Side-chain substitutions in a nanobody directed at the flagellar protein FliS

The starting design was a nanobody (VHH) of 114 residues, modelled against a helical surface of the bacterial flagellar protein FliS. All structures and outcomes described here were computed, and although plausible, none was verified by measurement. Residues are numbered sequentially along each chain, not by an antibody scheme.

Target sequence: MNIAFARNEYTNTKTNSLSSKAENFEAISFALDQLLNSMQGLRETSDIEQKDSCFEKSLTSIYFLQKCLDFEAGGELAKNLFRVYEFSRQAVLDFVLREKGSENMDKSIEYVTLIKEGWTEIESSL

Starting binder sequence: QVQLQESGGGLVQAGGSLRLSCAASGSIFDDNVVGWYRQAPGKQREFVAISYNGGTKNAGSVKGRFTISRDNAKNTVYLQMNSLEPEDTAVYYCNVYDGIGMYWGQGTQVTVSA

Predicted starting complex, target first:
Amino acid sequence: MNIAFARNEYTNTKTNSLSSKAENFEAISFALDQLLNSMQGLRETSDIEQKDSCFEKSLTSIYFLQKCLDFEAGGELAKNLFRVYEFSRQAVLDFVLREKGSENMDKSIEYVTLIKEGWTEIESSL
Amino acid sequence: QVQLQESGGGLVQAGGSLRLSCAASGSIFDDNVVGWYRQAPGKQREFVAISYNGGTKNAGSVKGRFTISRDNAKNTVYLQMNSLEPEDTAVYYCNVYDGIGMYWGQGTQVTVSA
């Protein structure tokens, strides 16, 4: 992975340094919000520059969320989250590059919303 | 782990054309996301063109001038660049994202002179 590329991802999330579990939870929470907002933007915007931005943000958010999973510690939960993020990746790609309808993106938004709600409950109890 | 190597960059006059190639060390499949990104000095990297399952998308800044293609039998991704402008000057990176990992080449320099 290109180091400059990875640094740009974290700079855009305003997480220049992650020194605690609370800061890690904030970075993941931001990525979940960015994914949700960008998928909805893909459906709703007709502006080419905004659509390009939403598309790139969707893919980079999904990659970040998948990269953050710890399969040794998380077991089946980590595998299930990976599958949801992979479903989201395919839904975005099909919609944008294969001109498919938004049905799978709508399902992805629903699943990611549930993940975000659960994540927020964990973060607030720390 | 897939290793990627770009080639075909160089110096070209405005209005000219170049074809970039990206050789992969392992197999590339239709459901892998393959793409080209670029980074000009002092700027953030931006996507240029992406291909997935027979579909393609170009960034608005290069729409109509650049074409991504791939030959999975040769494990190679291409970027045909036409009507080049000085603003296209950048290091161009090949990218493969297979849903498990994201792999990058080391980049090839494209310089477009006025």

The binder engaged FliS through both framework and loops. In the framework, F47 lay against target D52, F55 and E56, R45 formed a salt bridge with E56, and the backbone of G60 hydrogen-bonded to D52. V33 of CDR1 and Y52 of CDR2 met target L93. Also in CDR2, I50 touched target F55, N53 engaged R98, and K57 paired with D52 while lying along F55, V96 and L97. From CDR3, Y97 and M102 reached target Y63. Each variant was made from, and compared with, the best design so far, termed the baseline.

1. The first substitution, G55K, replaced a CDR2 glycine that only grazed target L97 and R98. Predicted affinity stood level with that of the baseline, which was kept. The lysine lay against target L97 and E99, and binder Y37 and Y52 gained contacts, but N53 and K57 lost packing against R98 and L97, respectively. Gains and losses may have cancelled.

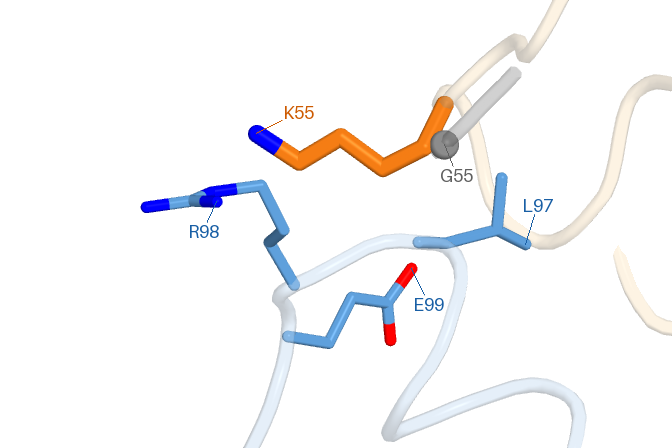
G55K beside target L97, R98 and E99, with the old side chain in gray, the new one in orange and the target's residues in blue. Throughout, dashed lines are the polar contacts of just the one model drawn; some don't hold up in repeat predictions, and the text doesn't count them.

2. N53Q lengthened a CDR2 residue that rested on target R98 and made a backbone hydrogen bond with it. The change pushed predicted binding sharply downward and was dropped. The model could not place the variant reliably, so no contacts explained why so conservative a substitution cost so much.

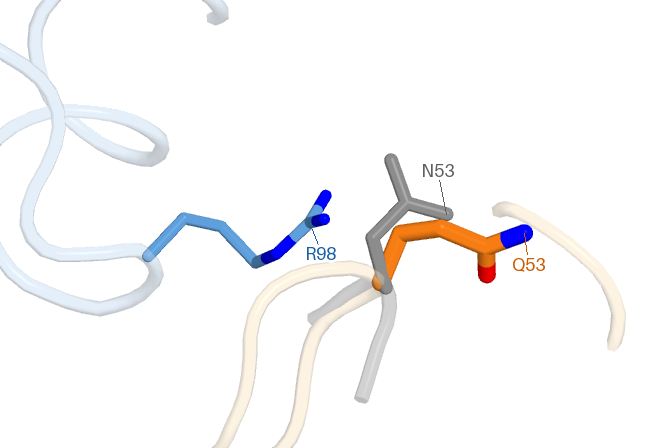
N53Q near target R98, with the two designs superposed.

3. G101V added a branched side chain in CDR3, where glycine had brushed target Y63. Set against the baseline, this variant was predicted to perform far worse. No dependable binding arrangement emerged, and one possibility is that branching so close to the backbone distorted the loop.

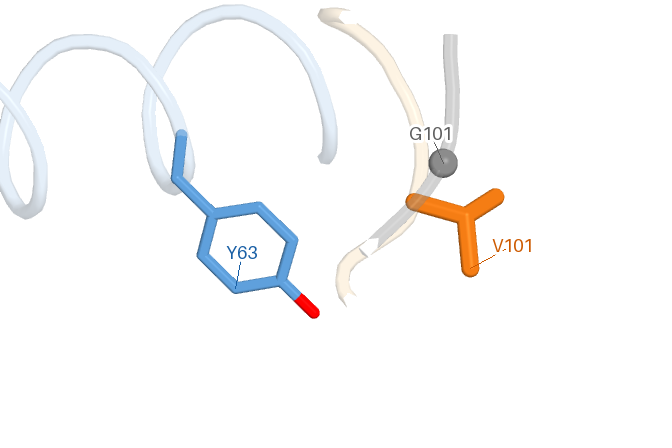
G101V beside target Y63.

4. Y97R exchanged the CDR3 tyrosine that lay against target Y63 and R89 and hydrogen-bonded to Q66. Computed affinity fell far below that of the baseline. The variant had no well-defined position on FliS. Removing an aromatic face while bringing positive charge near target R89 was a plausible cause.

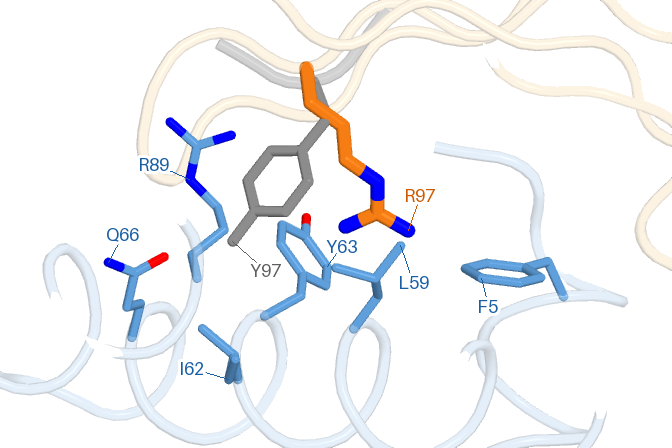
Y97R among target L59, I62, Y63, Q66 and R89, with the two designs superposed.

5. D98H altered a CDR3 residue that had no stable contact with the target. It moved predicted binding upward, and the variant became the baseline. The histidine made no lasting contact either, but the binder shifted: V33 met target R89, and F47 and I50 met L59. Meanwhile, F47 and G60 lost their contacts with target D52, and Y97 left Y63. The benefit was presumably indirect, perhaps through loop shape or the removal of negative charge.

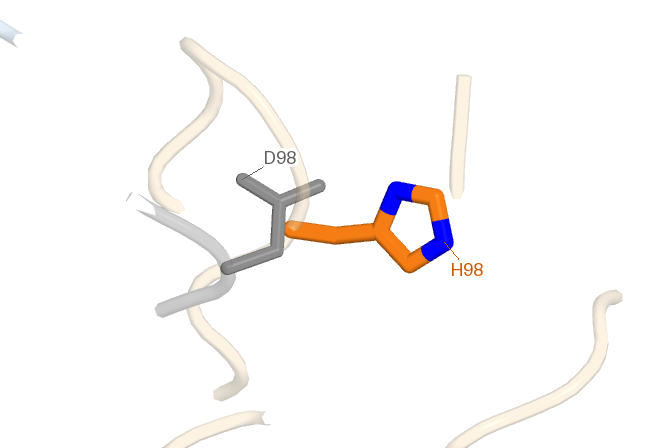
D98H with the two designs superposed and no target residue close enough to be drawn.

6. A59G removed a methyl group at the end of CDR2 that lay only lightly against target E56. The variant was predicted to underperform the baseline by a wide margin, and its placement was uncertain. So faint a contact hardly explained this, although glycine may have loosened the backbone between K57 and G60.

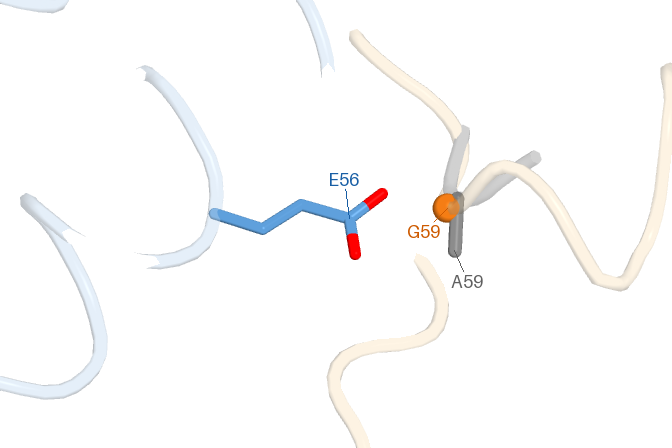
A59G near target E56, with the two designs superposed.

7. I50L moved the branch point of a CDR2 side chain then touching target L59 and L93. Predicted affinity lay far beneath that of the baseline, and no trustworthy complex was obtained. Because the two residues are similar in size and hydrophobicity, shape probably mattered here.

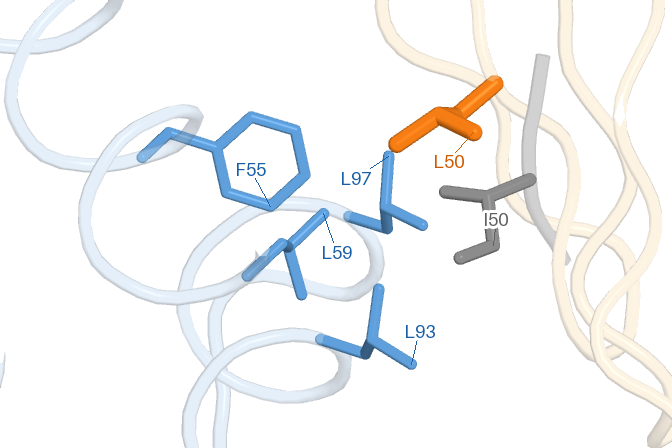
I50L among target F55, L59, L93 and L97.

8. Y52D, N53D and Y97A were introduced together. In the baseline, Y52 lay against target Q90 and L93, N53 engaged R98, and Y97 rested on E86 and R89, hydrogen-bonding to the latter. The combination lowered predicted binding and was discarded. In a shifted complex, binder D52 touched target L97 and formed a salt bridge with R98, D53 only skimmed R98, and A97 had no persistent partner. The new ion pair apparently did not offset the loss of aromatic surface, though no substitution was isolated.

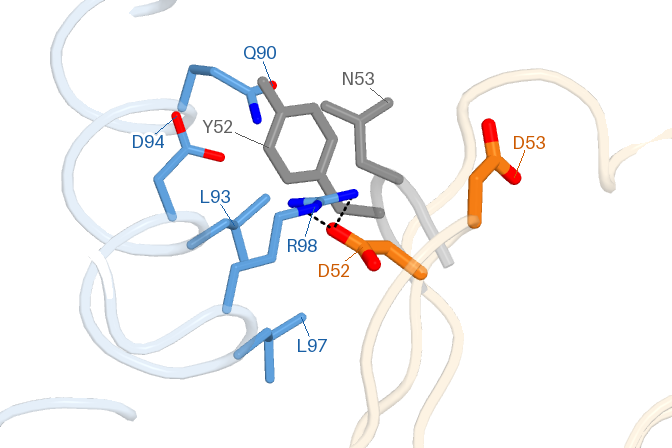
Y52D and N53D near target Q90, L93, D94, L97 and R98.

9. Y52W, Y97I and G99T changed the same two tyrosines, one against target Q90 and L93 and the other against E86 and R89, along with a CDR3 glycine that grazed F82. This set was predicted to fare much worse than the baseline. With no reliable structure of the complex, the loss could not be assigned to any one substitution.

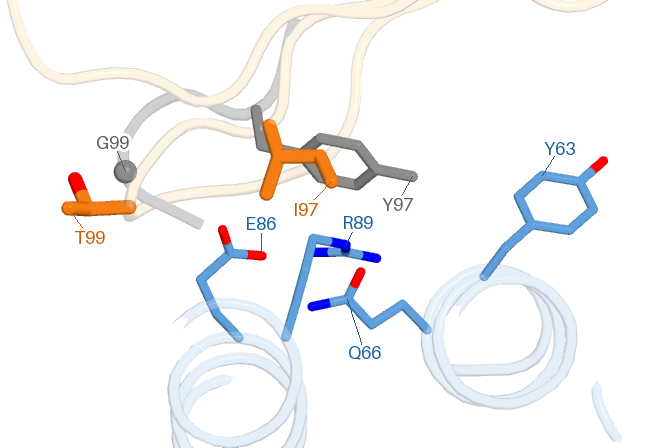
Y97I and G99T near target Y63, Q66, E86 and R89, with the two designs superposed.

10. Y97W enlarged the CDR3 ring that sat against target E86 and R89. Modelled affinity rose far above that of the baseline, and the substitution was carried forward. The tryptophan lay against target L59, I62, Y63 and R89. The binder shifted again, restoring the contacts of F47 and G60 with target D52 and adding a backbone hydrogen bond between F47 and E56, while the contacts gained in variant 5 were lost. The broad indole probably covered this largely hydrophobic patch better than tyrosine had.

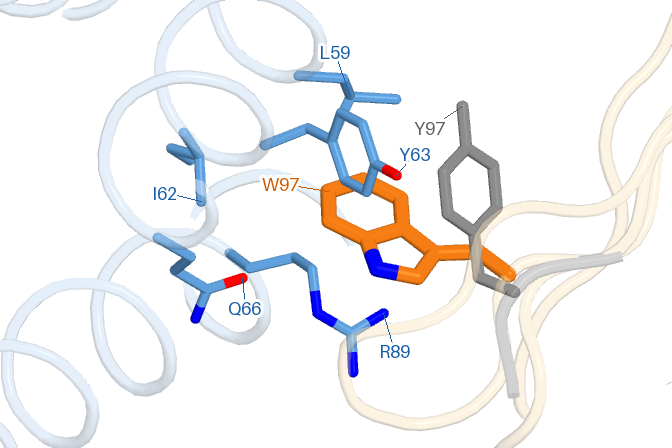
Y97W among target L59, I62, Y63, Q66 and R89, with the two designs superposed.

11. Y52L put an aliphatic side chain in place of the CDR2 ring resting on target L93. It drove predicted binding steeply downward, and the model settled on no credible arrangement. Hydrophobicity alone seemed insufficient, perhaps because leucine lacks the reach and flat face of a ring.

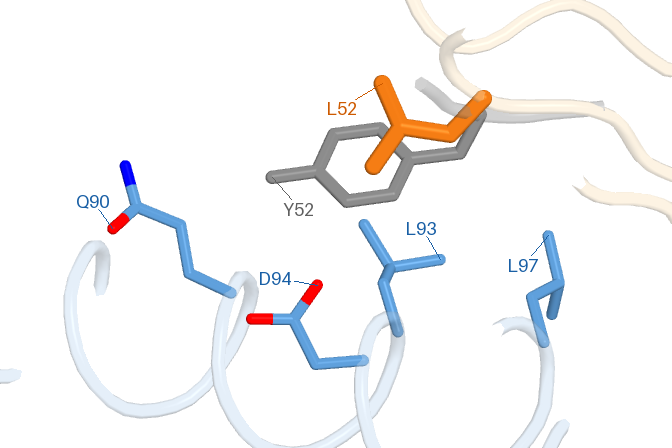
Y52L near target Q90, L93, D94 and L97, with the two designs superposed.

12. Y52W, N53R and G55A were combined in CDR2, where Y52 touched target L93, N53 touched R98, and G55 grazed L97 and R98. The variant was predicted to outperform the baseline and replaced it. W52 spread across target Q90, L93, D94 and R98, and A55 settled against L97, whereas R53 placed positive charge close to R98. The added packing may have outweighed that repulsion, but the individual contributions were not separated.

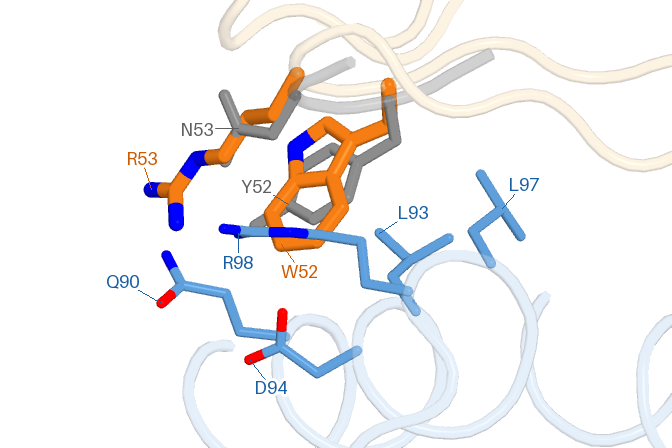
Y52W and N53R near target Q90, L93, D94, L97 and R98.

13. G101D introduced an acid at a CDR3 position that by then had no consistent target contact. Expected affinity was about equal to that of the baseline, so glycine was retained. The aspartate formed a salt bridge with target K67, but such pairs often gain little when exposed to water. Its tolerance suggested that the difficulty in variant 3 lay with valine or the earlier background, rather than a strict need for glycine.

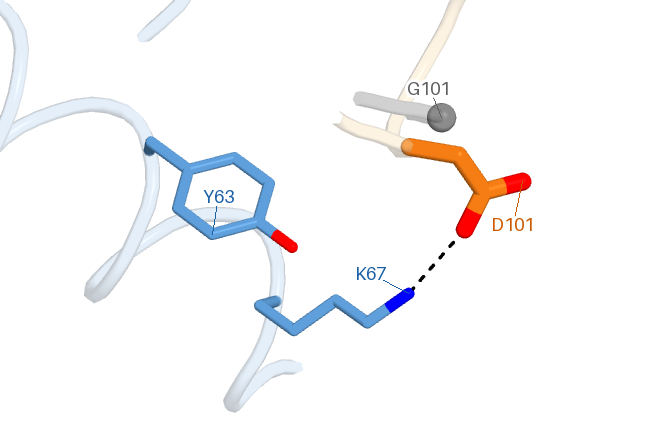
G101D near target Y63 and K67.

14. K57T, A59F and M102F were made together. K57 had paired with target D52 and lain along V96 and L97, A59 had brushed D52, and M102 had touched Y63. The set greatly weakened predicted binding, and the binder could not be positioned with confidence. Loss of the salt bridge and crowding by either phenylalanine were possible causes that could not be distinguished.

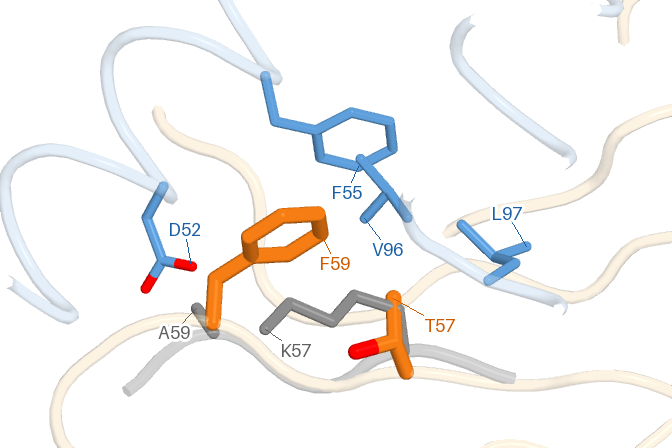
K57T and A59F near target D52, F55, V96 and L97, with the two designs superposed.

15. A55V enlarged the small CDR2 residue that lay against target L97. The variant was predicted to fall short of the baseline. Valine touched the same leucine, so the contacts did not explain the decline. Since the longer lysine had been neutral in an earlier background, branching near the backbone was a likelier cause than size.

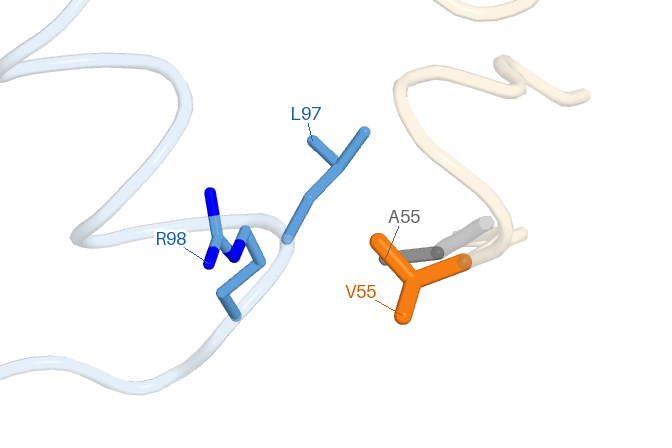
A55V beside target L97 and R98.

16. W52Y, A55G and W97Y restored three original residues. W52 had covered target Q90, L93, D94 and R98, A55 had met L97, and W97 had covered L59, I62, Y63 and R89. Predicted affinity stood far below that of the baseline. Y52 kept only Q90 and L93, G55 scarcely reached L97, and Y97 returned to E86 and R89 as the binder shifted and its framework released target D52. This was consistent with variant 10, in which tryptophan at position 97 alone had produced the opposite shift.

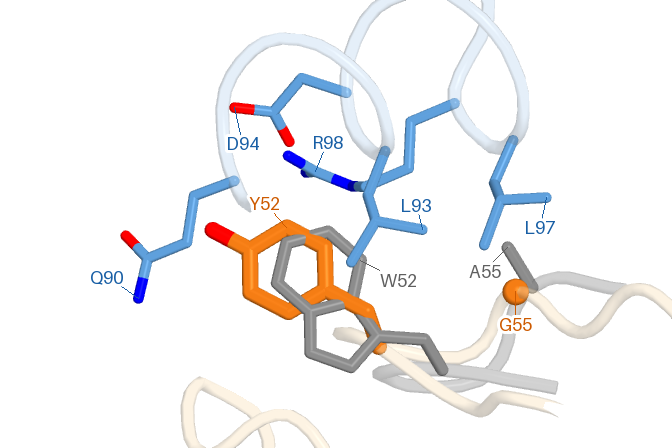
W52Y and A55G near target Q90, L93, D94, L97 and R98.

17. W52D, A55L and W97T replaced both broadly contacting tryptophans and the alanine beside target L97. The combination sent predicted binding far downward. Binder D52 touched target L93 and gained a salt bridge and a backbone hydrogen bond with R98, but sat near the like-charged D94. L55 met target L97 and R98, T97 only skirted E86 and R89, and the framework again released target D52. As in variant 8, polar contacts did not appear to compensate for lost aromatic packing.

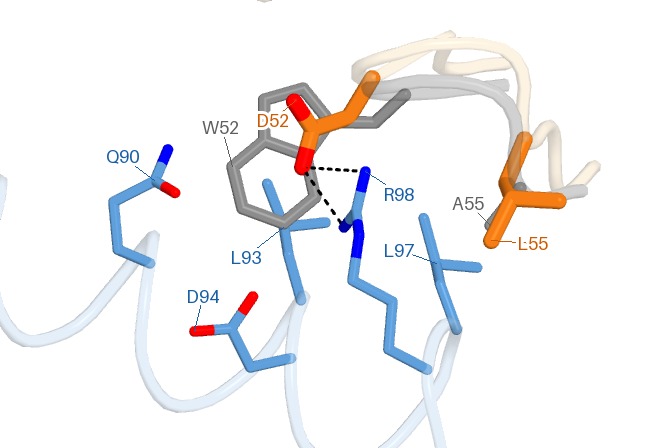
W52D and A55L near target Q90, L93, D94, L97 and R98.

The best design overall was variant 12, which carried Y52W, N53R, G55A, Y97W and D98H. It was predicted to bind far better than the starting design, and its interface was modelled with confidence.

Final binder sequence: QVQLQESGGGLVQAGGSLRLSCAASGSIFDDNVVGWYRQAPGKQREFVAISWRGATKNAGSVKGRFTISRDNAKNTVYLQMNSLEPEDTAVYYCNVWHGIGMYWGQGTQVTVSA

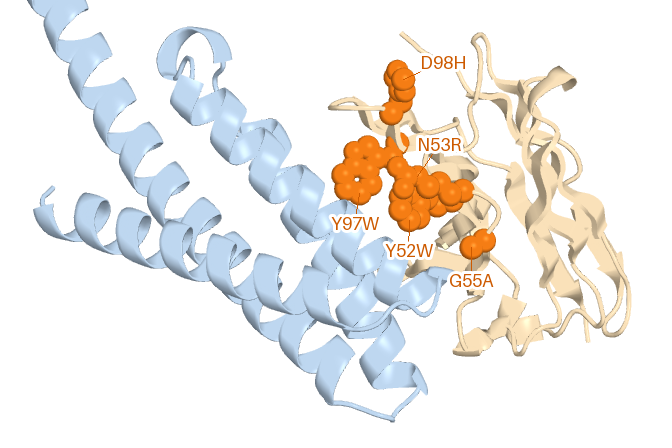
The whole final complex, with the target in pale blue, the binder in pale orange and the side chains that differ from the start as orange spheres.

Taken together, the predictions favored large aromatic side chains on two patches of FliS. The clearest case was tryptophan at binder position 97, against target L59, I62, Y63 and R89. Tryptophan at position 52, across target Q90, L93, D94 and R98, was also favored, although it improved the design only alongside R53 and A55. Around target D52, F55 and E56, the best design retained the aromatic F47, the branched I50, the positively charged K57 and the backbone hydrogen bond of G60. Hydrophobic contacts from binder I100 to target F82 and from M102 to Y63 completed the interface. Alanine was preferred to valine at position 55 and to glycine at 59, and histidine to aspartate at 98, despite its lack of direct contact.

The predictions disfavored smaller or charged replacements for the rings at binder positions 52 and 97, as well as leucine at 50, glutamine at 53 and valine at 101. No variant that added a salt bridge to target R98 or K67 improved predicted binding, which suggested that this surface rewarded broad, well-fitted packing more than additional charge pairs.